# Side-chain substitutions in a minibinder against a Lachnospiraceae phosphoesterase

The target was a phosphoesterase from Lachnospiraceae, possibly a single domain of the full protein.

Target sequence: MKYYISDLHLFHENAIAFDPRPFASLQEMHDTIGKEHYSLVLSHYPIFSWRNMGRGRILLYGHTHESEEDRFYQKCLSEMRANDCRHVYETEELRAYNVGCMRDYMNYTPRTLEEILNSRSKV

Starting minibinder, 91 residues: GNLYLFPVEEDGRLVLRLSHDPNRPGKGINVIPESQAQPIKKLAREQIPVLKERLANYKPGKEKVSKEELEMAILVLQKWLERFDEADAAQ

This is the structural model for those sequences.
């Protein structure tokens, strides 16, 4: 089980942190939900192209929070998929999820991939 | 300024680092494996009282962080503690 969260902007000078290990700004990894296997790209920033995006590889990103920039980015991905006249994309949706801690559904809490993928479903 | 949490591994331990520097420990997505849940809970249990004491003794102009930032740090650690307590209960 893995948990994901981005955009933690809290600092306390006391003994909570003492030995940094850098996290990469872009990385690829794998995760599972039950028996389903997922391939992911992790990026601090929203990006418009990532390896195998057209085959359904999921992007997790941050930086844009609950902003107009984020809404525009999501709209752009939707438009790119909808206007695929040459049928370049093999998936029904270009899947990118904002995992910034300030997102309402994140609520400053590390989330599993399953929780992230369900964040767009209204319950 | 904002405070930043940096979950960093050191010698097989997870350490949560808070910083006003948005560029440390970098810009990546934090990935927390389940094996780090107990170390995180232990750290949160140890640090929440420390931060609460600091908040209770808050002196404007003496602290490098705002009162609101201390309150947010406590809240975040409480949410992480609750998250991983829920995960344990589900097993």
């Amino acid at each position: 089980m893995k948990y994901y969260i981005s955009d933690l902007h809290l600092f306390h000078e006391n003994a909570i942190a003492f030995d940094p290990r850098p996290f990469a700004s872009l990385q690829e990894m794998h995760d599972t939900i039950g028996k389903e296997h997922y391939s992911l790209v992790l990026s601090h920033y929203p990006i418009f192209s990532w390896r195998n995006m057209g085959r359904g590889r999921i992007l997790l990103y941050g930086h844009t929070h609950e902003s107009e920039e984020d809404r525009f980015y999501q709209k752009c991905l939707s438009e790119m998929r909808a206007n695929d006249c040459r049928h370049v994309y093999e998936t029904e949706e270009l899947r990118a999820y904002n995992v910034g801690c300030m997102r309402d559904y994140m609520n400053y809490t590390p989330r599993t991939l399953e929780e992230i993928l369900n964040s767009r479903s209204k319950v | 300024g904002n405070l930043y949490l940096f979950p960093v591994e050191e010698d097989g331990r997870l350490v949560l680092r808070l910083s006003h520097d948005p560029n440390r420990p970098g810009k990546g997505i934090n990935v927390i494996p389940e094996s780090q849940a107990q170390p995180i809970k232990k750290l949160a249990r140890e640090q929440i009282p420390v931060l609460k004491e600091r908040l209770a003794n808050y002196k404007p102009g003496k602290e490098k962080v705002s009162k609101e930032e201390l309150e947010m740090a406590i809240l975040v650690l409480q949410k992480w503690l609750e998250r991983f307590d829920e995960a344990d209960a589900a097993q």

The site included the target strand from Lys2 to Ile5, the following loop through Phe11, a hydrophobic patch around Leu42, Leu60 and Val99, and the stretch from Asn107 to Glu115. The binder paired its third strand with that target strand and laid its second helix across target Leu10, Tyr108 and Pro110.

All complexes were modeled, so structures and binding outcomes alike were predictions rather than measurements. Each design was made from, and compared with, the best so far, called the reference. Residues below belong to the binder unless identified as the target's.

## The hydrophobic patch and the surface around target Tyr3

Design 1 combined Val8Ala, His20Thr and Ile29Phe, and was inferior by the score. Positions 8 and 20 lost their contacts with target Pro20 and Phe11, respectively. In the loop before the third strand, Phe29 stayed on the hydrophobic patch but exchanged target Tyr4 and Ser43 for Ser6. The binder shifted, and either the bulkier ring or the lost packing could have been responsible.

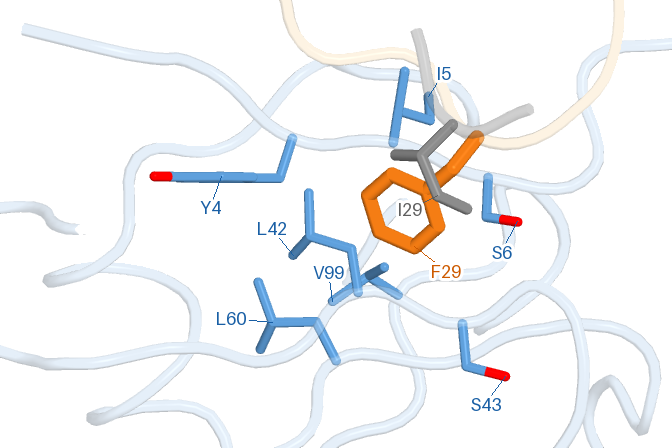
Ile29Phe near target Tyr4, Leu42, Leu60 and Val99, with the old binder overlaid on the new pose (old side chain gray, new orange, target residues blue). Dashes in these pictures mark polar contacts in a single prediction; the discussion ignores those that don't recur across predictions.

Design 2, with Arg13Tyr, Ala37Arg and Arg83Tyr, was superior by the score and became the reference. Tyr13 on the second strand reached target His12 and Ala15, while Arg37 on the first helix gained a hydrogen bond to target Tyr3. On the second helix, Tyr83 replaced a salt bridge to target Glu115 with a hydrogen bond and removed a positive charge beside target Arg111, plausibly relieving repulsion. The binder also moved, pairing the Leu16 backbone with target Leu8. No substitution could be credited alone.

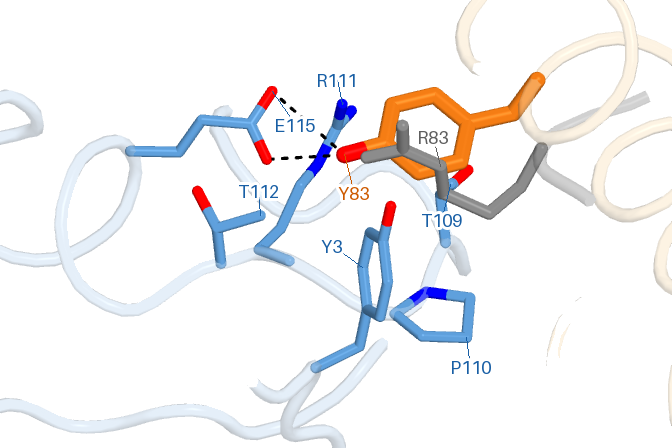
Arg83Tyr among target Tyr3, Thr109, Arg111 and Glu115.

Glu34Tyr, Arg37Gln and Glu71Ser made design 3 far inferior by the score. Tyr34, on the first helix, kept the backbone bond to target Met1, and position 71 remained off the interface. The shorter Gln37 lost the hydrogen bond to target Tyr3 and only grazed that residue, a likely cost. Val76 also came away from target Leu10.

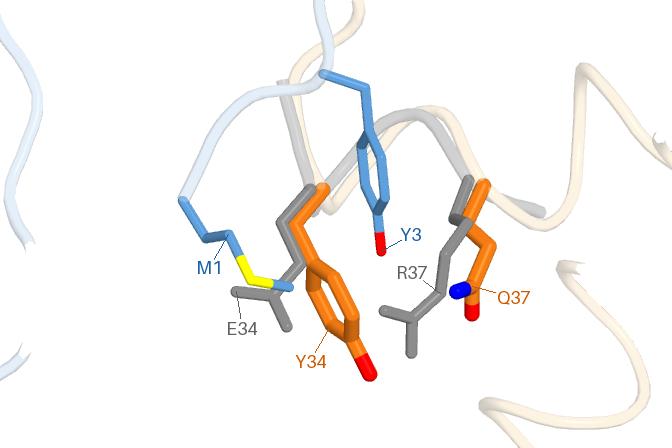
Glu34Tyr and Arg37Gln beside target Met1 and Tyr3.

## The second helix and the target loops

Design 4 carried Glu10Asp and Tyr83Ile and proved inferior by the score. On the first strand, the shorter Asp10 gave up a salt bridge to target Arg21. Ile83 still lay against target Tyr3 and Thr109 but had no hydroxyl for target Glu115. The pose changed and Arg37 lost its hydrogen bond, so several polar losses may have added up.

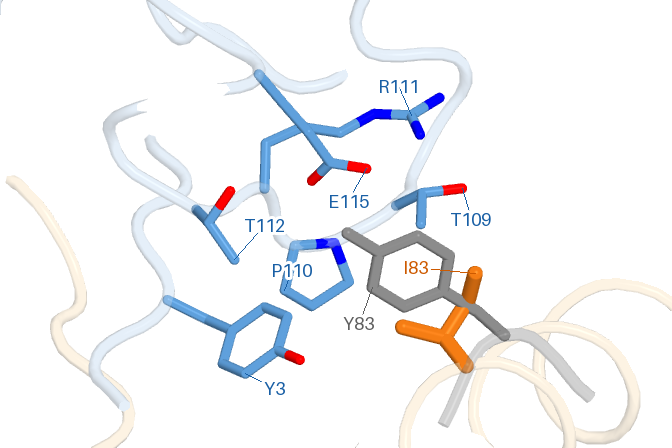
Tyr83Ile with target Tyr3, Thr109 and Glu115.

With Met72Ile and Val76Gln, both on the second helix, design 5 was inferior by the score. Ile72 preserved methionine's contacts with target Leu10, Phe11 and Tyr108. Gln76 kept target Tyr108 but lost Leu10, suggesting that a polar amide suited this hydrophobic spot less well than valine.

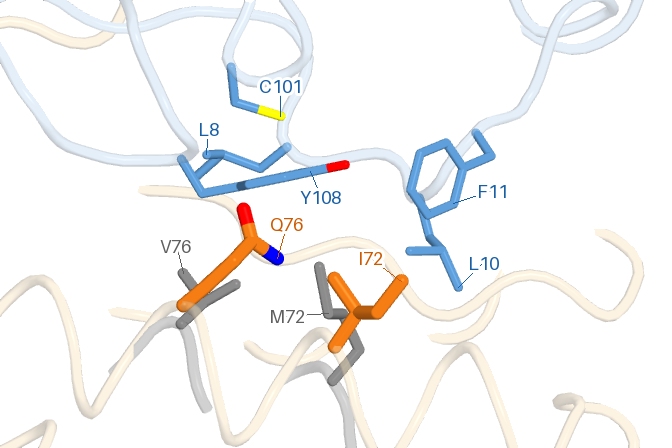
Met72Ile and Val76Gln near target Leu10, Phe11 and Tyr108.

Design 6 paired Lys79Glu with Tyr83Phe and was far inferior by the score. Phe83 retained the packing against target Tyr3 and Thr109 but, lacking the hydroxyl, no longer engaged target Glu115. Position 79 only brushed the target before and after. This pointed to the hydroxyl's importance, although the charge reversal at 79 could also have contributed.

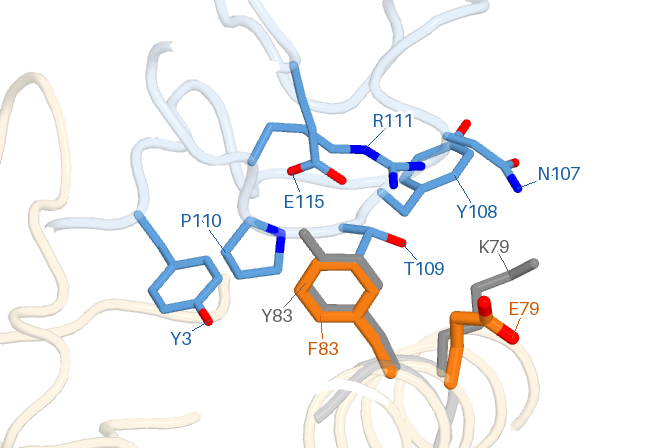
Tyr83Phe and Lys79Glu with target Tyr3, Asn107, Thr109 and Glu115.

Glu34Phe and Tyr83Gly gave design 7, which by the score was far inferior. The binder could not be placed reliably, so its new contacts were unknown. Glycine removed the side chain that had spanned target Tyr3, Thr109 and Glu115, and may have destabilized the helix. The effect of phenylalanine at the position facing target Met1 could not be separated.

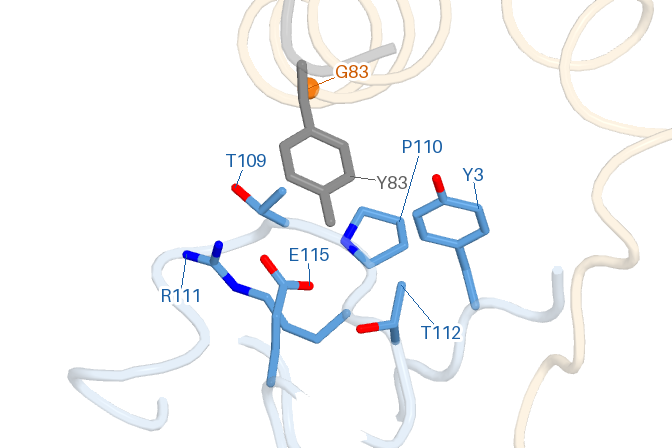
Tyr83Gly with target Tyr3, Thr109 and Glu115.

Design 8 introduced Met72Tyr and Tyr83Glu and was far inferior by the score. Tyr72 kept the same partners as methionine. Glu83 formed a salt bridge with target Arg111, but left target Tyr3 and brought negative charge close to target Glu115. The binder shifted and Leu16 lost its backbone pairing. With opposite target charges so near each other, either charge at position 83 probably met some repulsion.

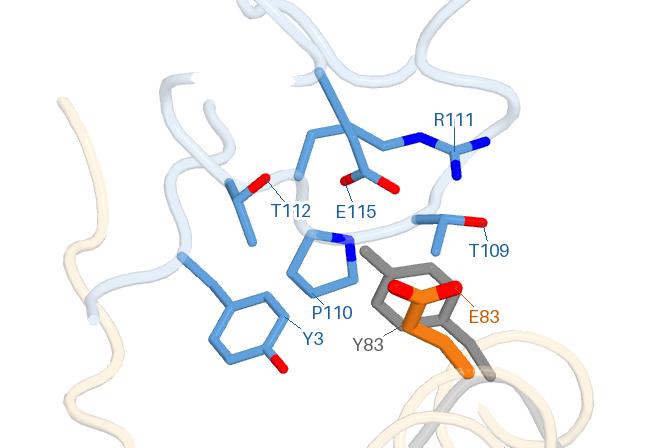
Tyr83Glu near target Thr109, Arg111 and Glu115.

Design 9, bearing Leu14Glu and Phe84Leu, came out far inferior by the score. No dependable pose emerged. In the reference, Phe84 on the second helix rested on target Tyr3 and Pro110, while Leu14 on the second strand skimmed target Leu8 to Leu10. Losing the ring or adding charge near that largely hydrophobic loop could each have hurt.

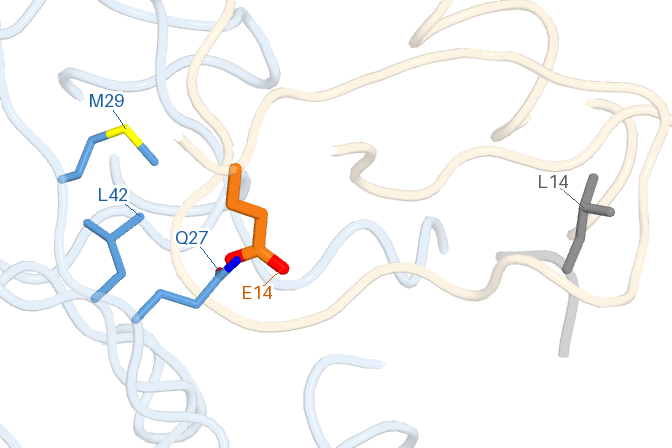
Leu14Glu, with the variant overlaid on the earlier design's pose, and target Gln27, Met29 and Leu42.

## The interface margins and the helical face

Arg24Lys and Leu43Ala made design 10 superior by the score, and both were carried forward. Neither loop position 24 nor first-helix position 43 held a lasting target contact before or after. Arg17 no longer sat near the like charge of target Arg21, which may have helped, but direct contacts did not explain the gain.

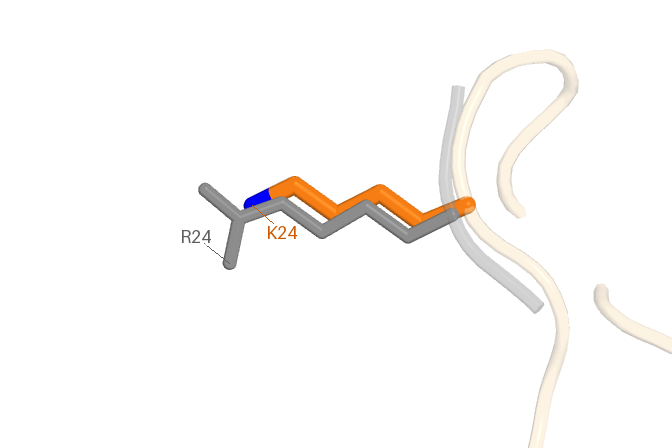
Arg24Lys, with no target residue near enough to draw.

Design 11 contained Glu69Ile and Val76Ala and was far inferior by the score. Its placement on the target was uncertain. In the reference's second helix, Glu69 had touched target Phe11, and Val76 had met target Leu10 and Tyr108. Alanine may have been too small to fill that space, though the substitution at 69 could have shared the blame.

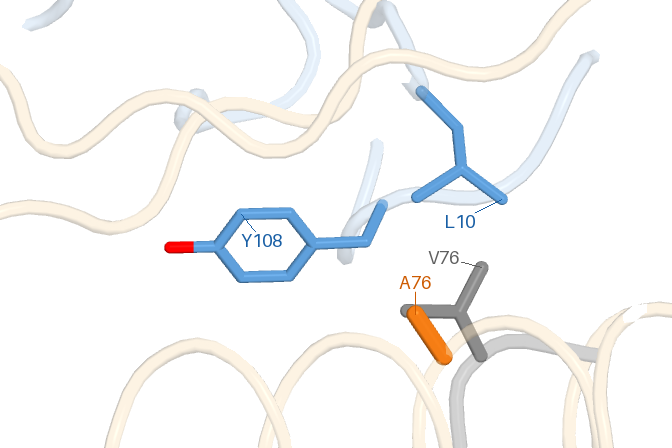
Val76Ala with target Leu10 and Tyr108.

Design 12 took the loop substitutions Gly26Thr and Lys27Pro and, being superior by the score, became the reference. Neither old residue had engaged the target consistently. Thr26 only grazed target Arg21 and Pro27 made no stable contact, but Leu16 gained packing against target Leu10, as did Met72 against target Tyr108. Replacing glycine and adding proline both restrict a backbone, so a stiffer loop was a possible explanation.

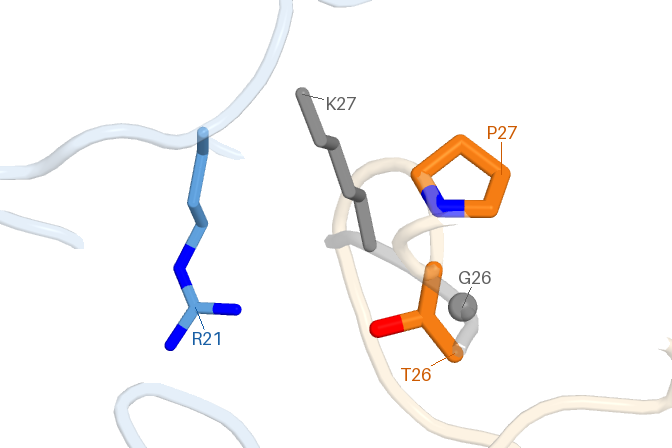
Lys27Pro and Gly26Thr near target Arg21.

Glu10Ile, Tyr83Gln and Phe84Ile left design 13 far inferior by the score. The model offered no trustworthy pose. Glu10 had no persistent target contact in this reference, whereas Tyr83 and Phe84 together covered target Tyr3, Thr109, Pro110 and Glu115. Removing both aromatic rings therefore seemed the likelier cause.

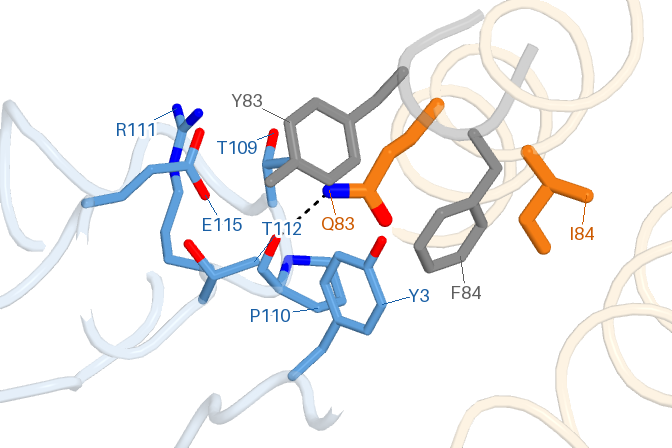
Tyr83Gln and Phe84Ile with target Tyr3, Pro110 and Glu115.

## The paired strands and their neighbors

Design 14, with Asn30Ser and Glu34Ala, was about level with the reference by the score and was not adopted. Ser30 lost asparagine's side-chain hydrogen bond to the backbone of target Ile5 but kept the backbone pairing and packing. Ala34 still held target Met1. Some packing on target Tyr3 and Phe11 disappeared elsewhere, yet both original side chains appeared dispensable.

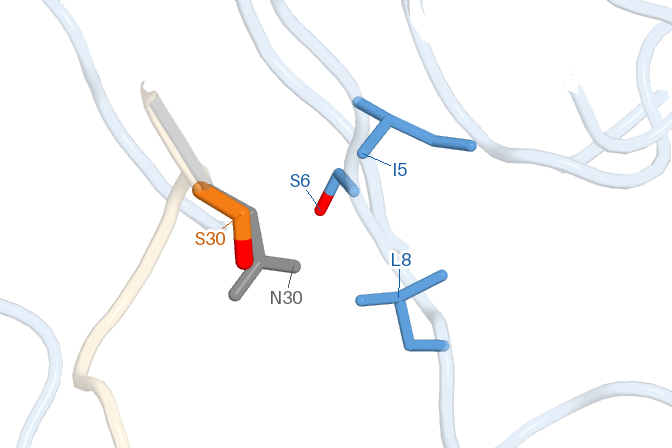
Asn30Ser beside target Ile5, Ser6 and Leu8.

Design 15 combined Tyr13Asn and Ile32Tyr and was far inferior by the score. Tyr13 had by then lost regular contact with the target, and Asn13 made none. Tyr32 kept the backbone bond to target Tyr3 and the contact with target Pro110, but stopped packing against the former. The binder moved and Asn30 lost its side-chain hydrogen bond, suggesting that the larger ring fitted poorly beside the paired strands.

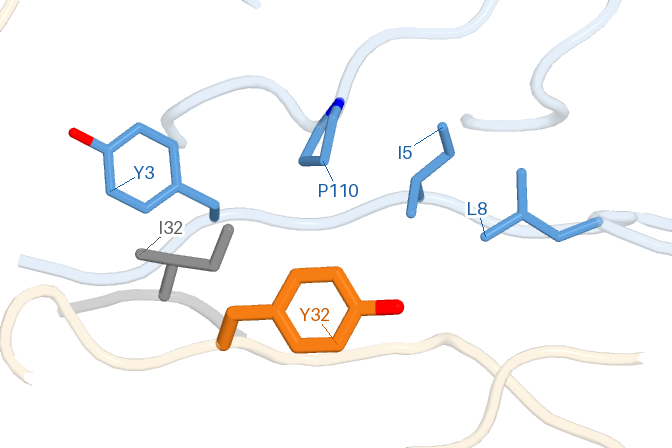
Ile32Tyr among target Tyr3, Ile5, Leu8 and Pro110.

With Val31Met and Trp80Val, design 16 was far inferior by the score. Its pose was too uncertain to interpret. Val31 on the third strand had nestled against target Lys2, Tyr4 and Met29. Trp80 on the second helix had covered target Leu8 and Pro110 and hydrogen-bonded to the backbone of target Tyr108. Valine could supply neither that reach nor that bond, and the longer Met31 may have added crowding.

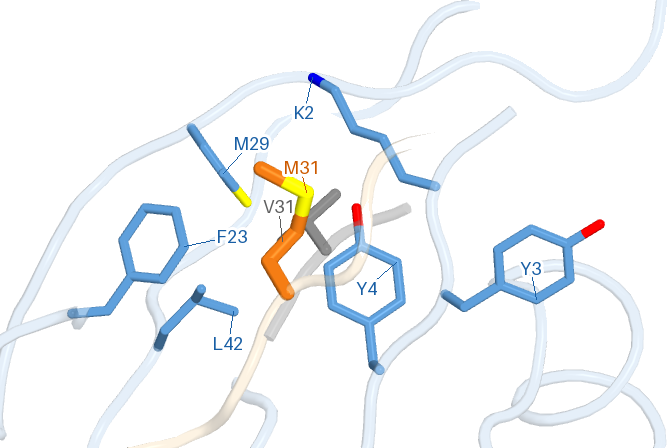
Val31Met with target Lys2, Tyr4 and Met29.

Ile29Met and Arg37Met produced design 17, inferior by the score. Met29 remained on the hydrophobic patch, trading target Ser43 for Ser6, as phenylalanine had. Met37 lay against target Tyr3 without arginine's hydrogen bond, and Ile32 lost its packing there. Both the branched shape at 29 and the hydrogen bond at 37 may have mattered.

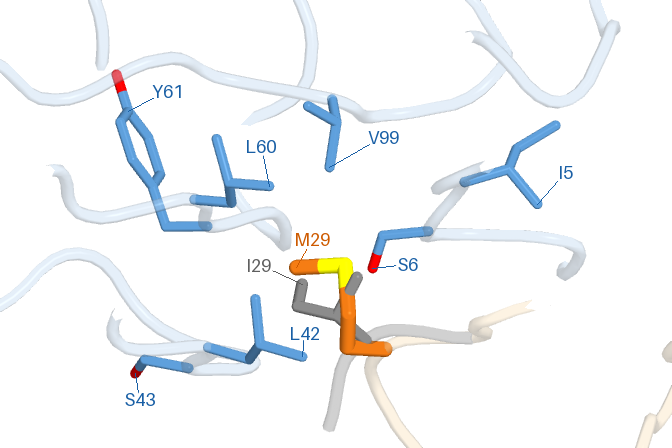
Ile29Met near target Ser6, Leu42, Leu60, Tyr61 and Val99.

Design 18 carried Pro33Ile and Trp80Ala and was far inferior by the score. No reliable placement was found. Pro33 on the third strand had only lightly touched target Met1 and Lys2, though it may have shaped the backbone. Alanine removed tryptophan's packing and hydrogen bond, and the resemblance to design 16 implicated the loss of Trp80 without isolating it.

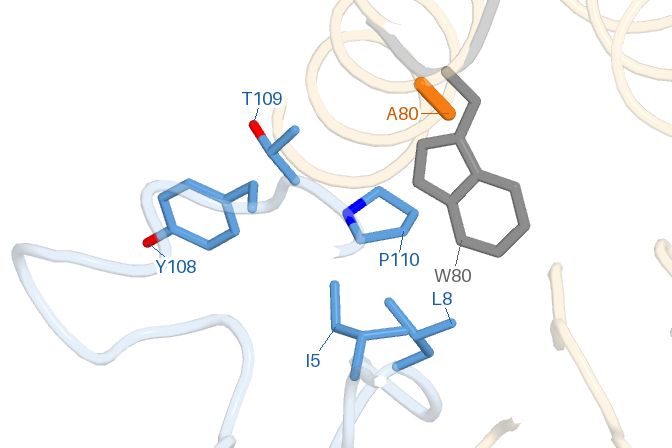
Trp80Ala with target Leu8, Tyr108 and Pro110.

## The whole interface

Design 12 was the best overall, far superior to the start by the score, with a confidently predicted interface. It carried Arg13Tyr, Arg24Lys, Gly26Thr, Lys27Pro, Ala37Arg, Leu43Ala and Arg83Tyr.

Final sequence: GNLYLFPVEEDGYLVLRLSHDPNKPTPGINVIPESQRQPIKKAAREQIPVLKERLANYKPGKEKVSKEELEMAILVLQKWLEYFDEADAAQ

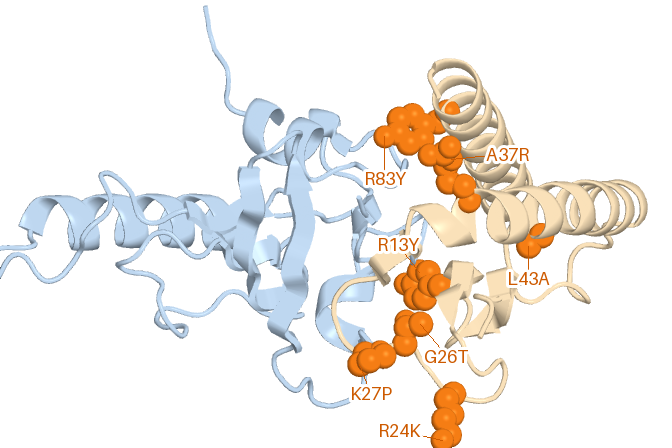
The final complex, with the target pale blue, the binder pale orange and side chains that differ from the start as orange spheres.

Because substitutions always came in groups, preferences at single positions remained inferences. The predictions favored a binder held by backbone hydrogen bonds, from Asn30, Ile32 and Glu34 to target Ile5, Tyr3 and Met1, and from Leu14 and Leu16 to target Leu10 and Leu8. They favored branched hydrophobic side chains at Ile29, Val31, Ile32 and Val76, a long hydrogen-bond donor at Arg37, and possibly a stiffer loop at 26 and 27. Smaller residues were tolerated at 30 and 34.

On the second helix, the predictions favored an aromatic cluster: Trp80 bonding to the backbone of target Tyr108, Phe84 covering target Tyr3 and Pro110, and the neutral Tyr83 offering its hydroxyl to target Glu115. They disfavored shrinking these aromatics, placing a charge or losing the hydroxyl at 83, putting bulky rings at 29 or 32, and making 76 smaller or polar.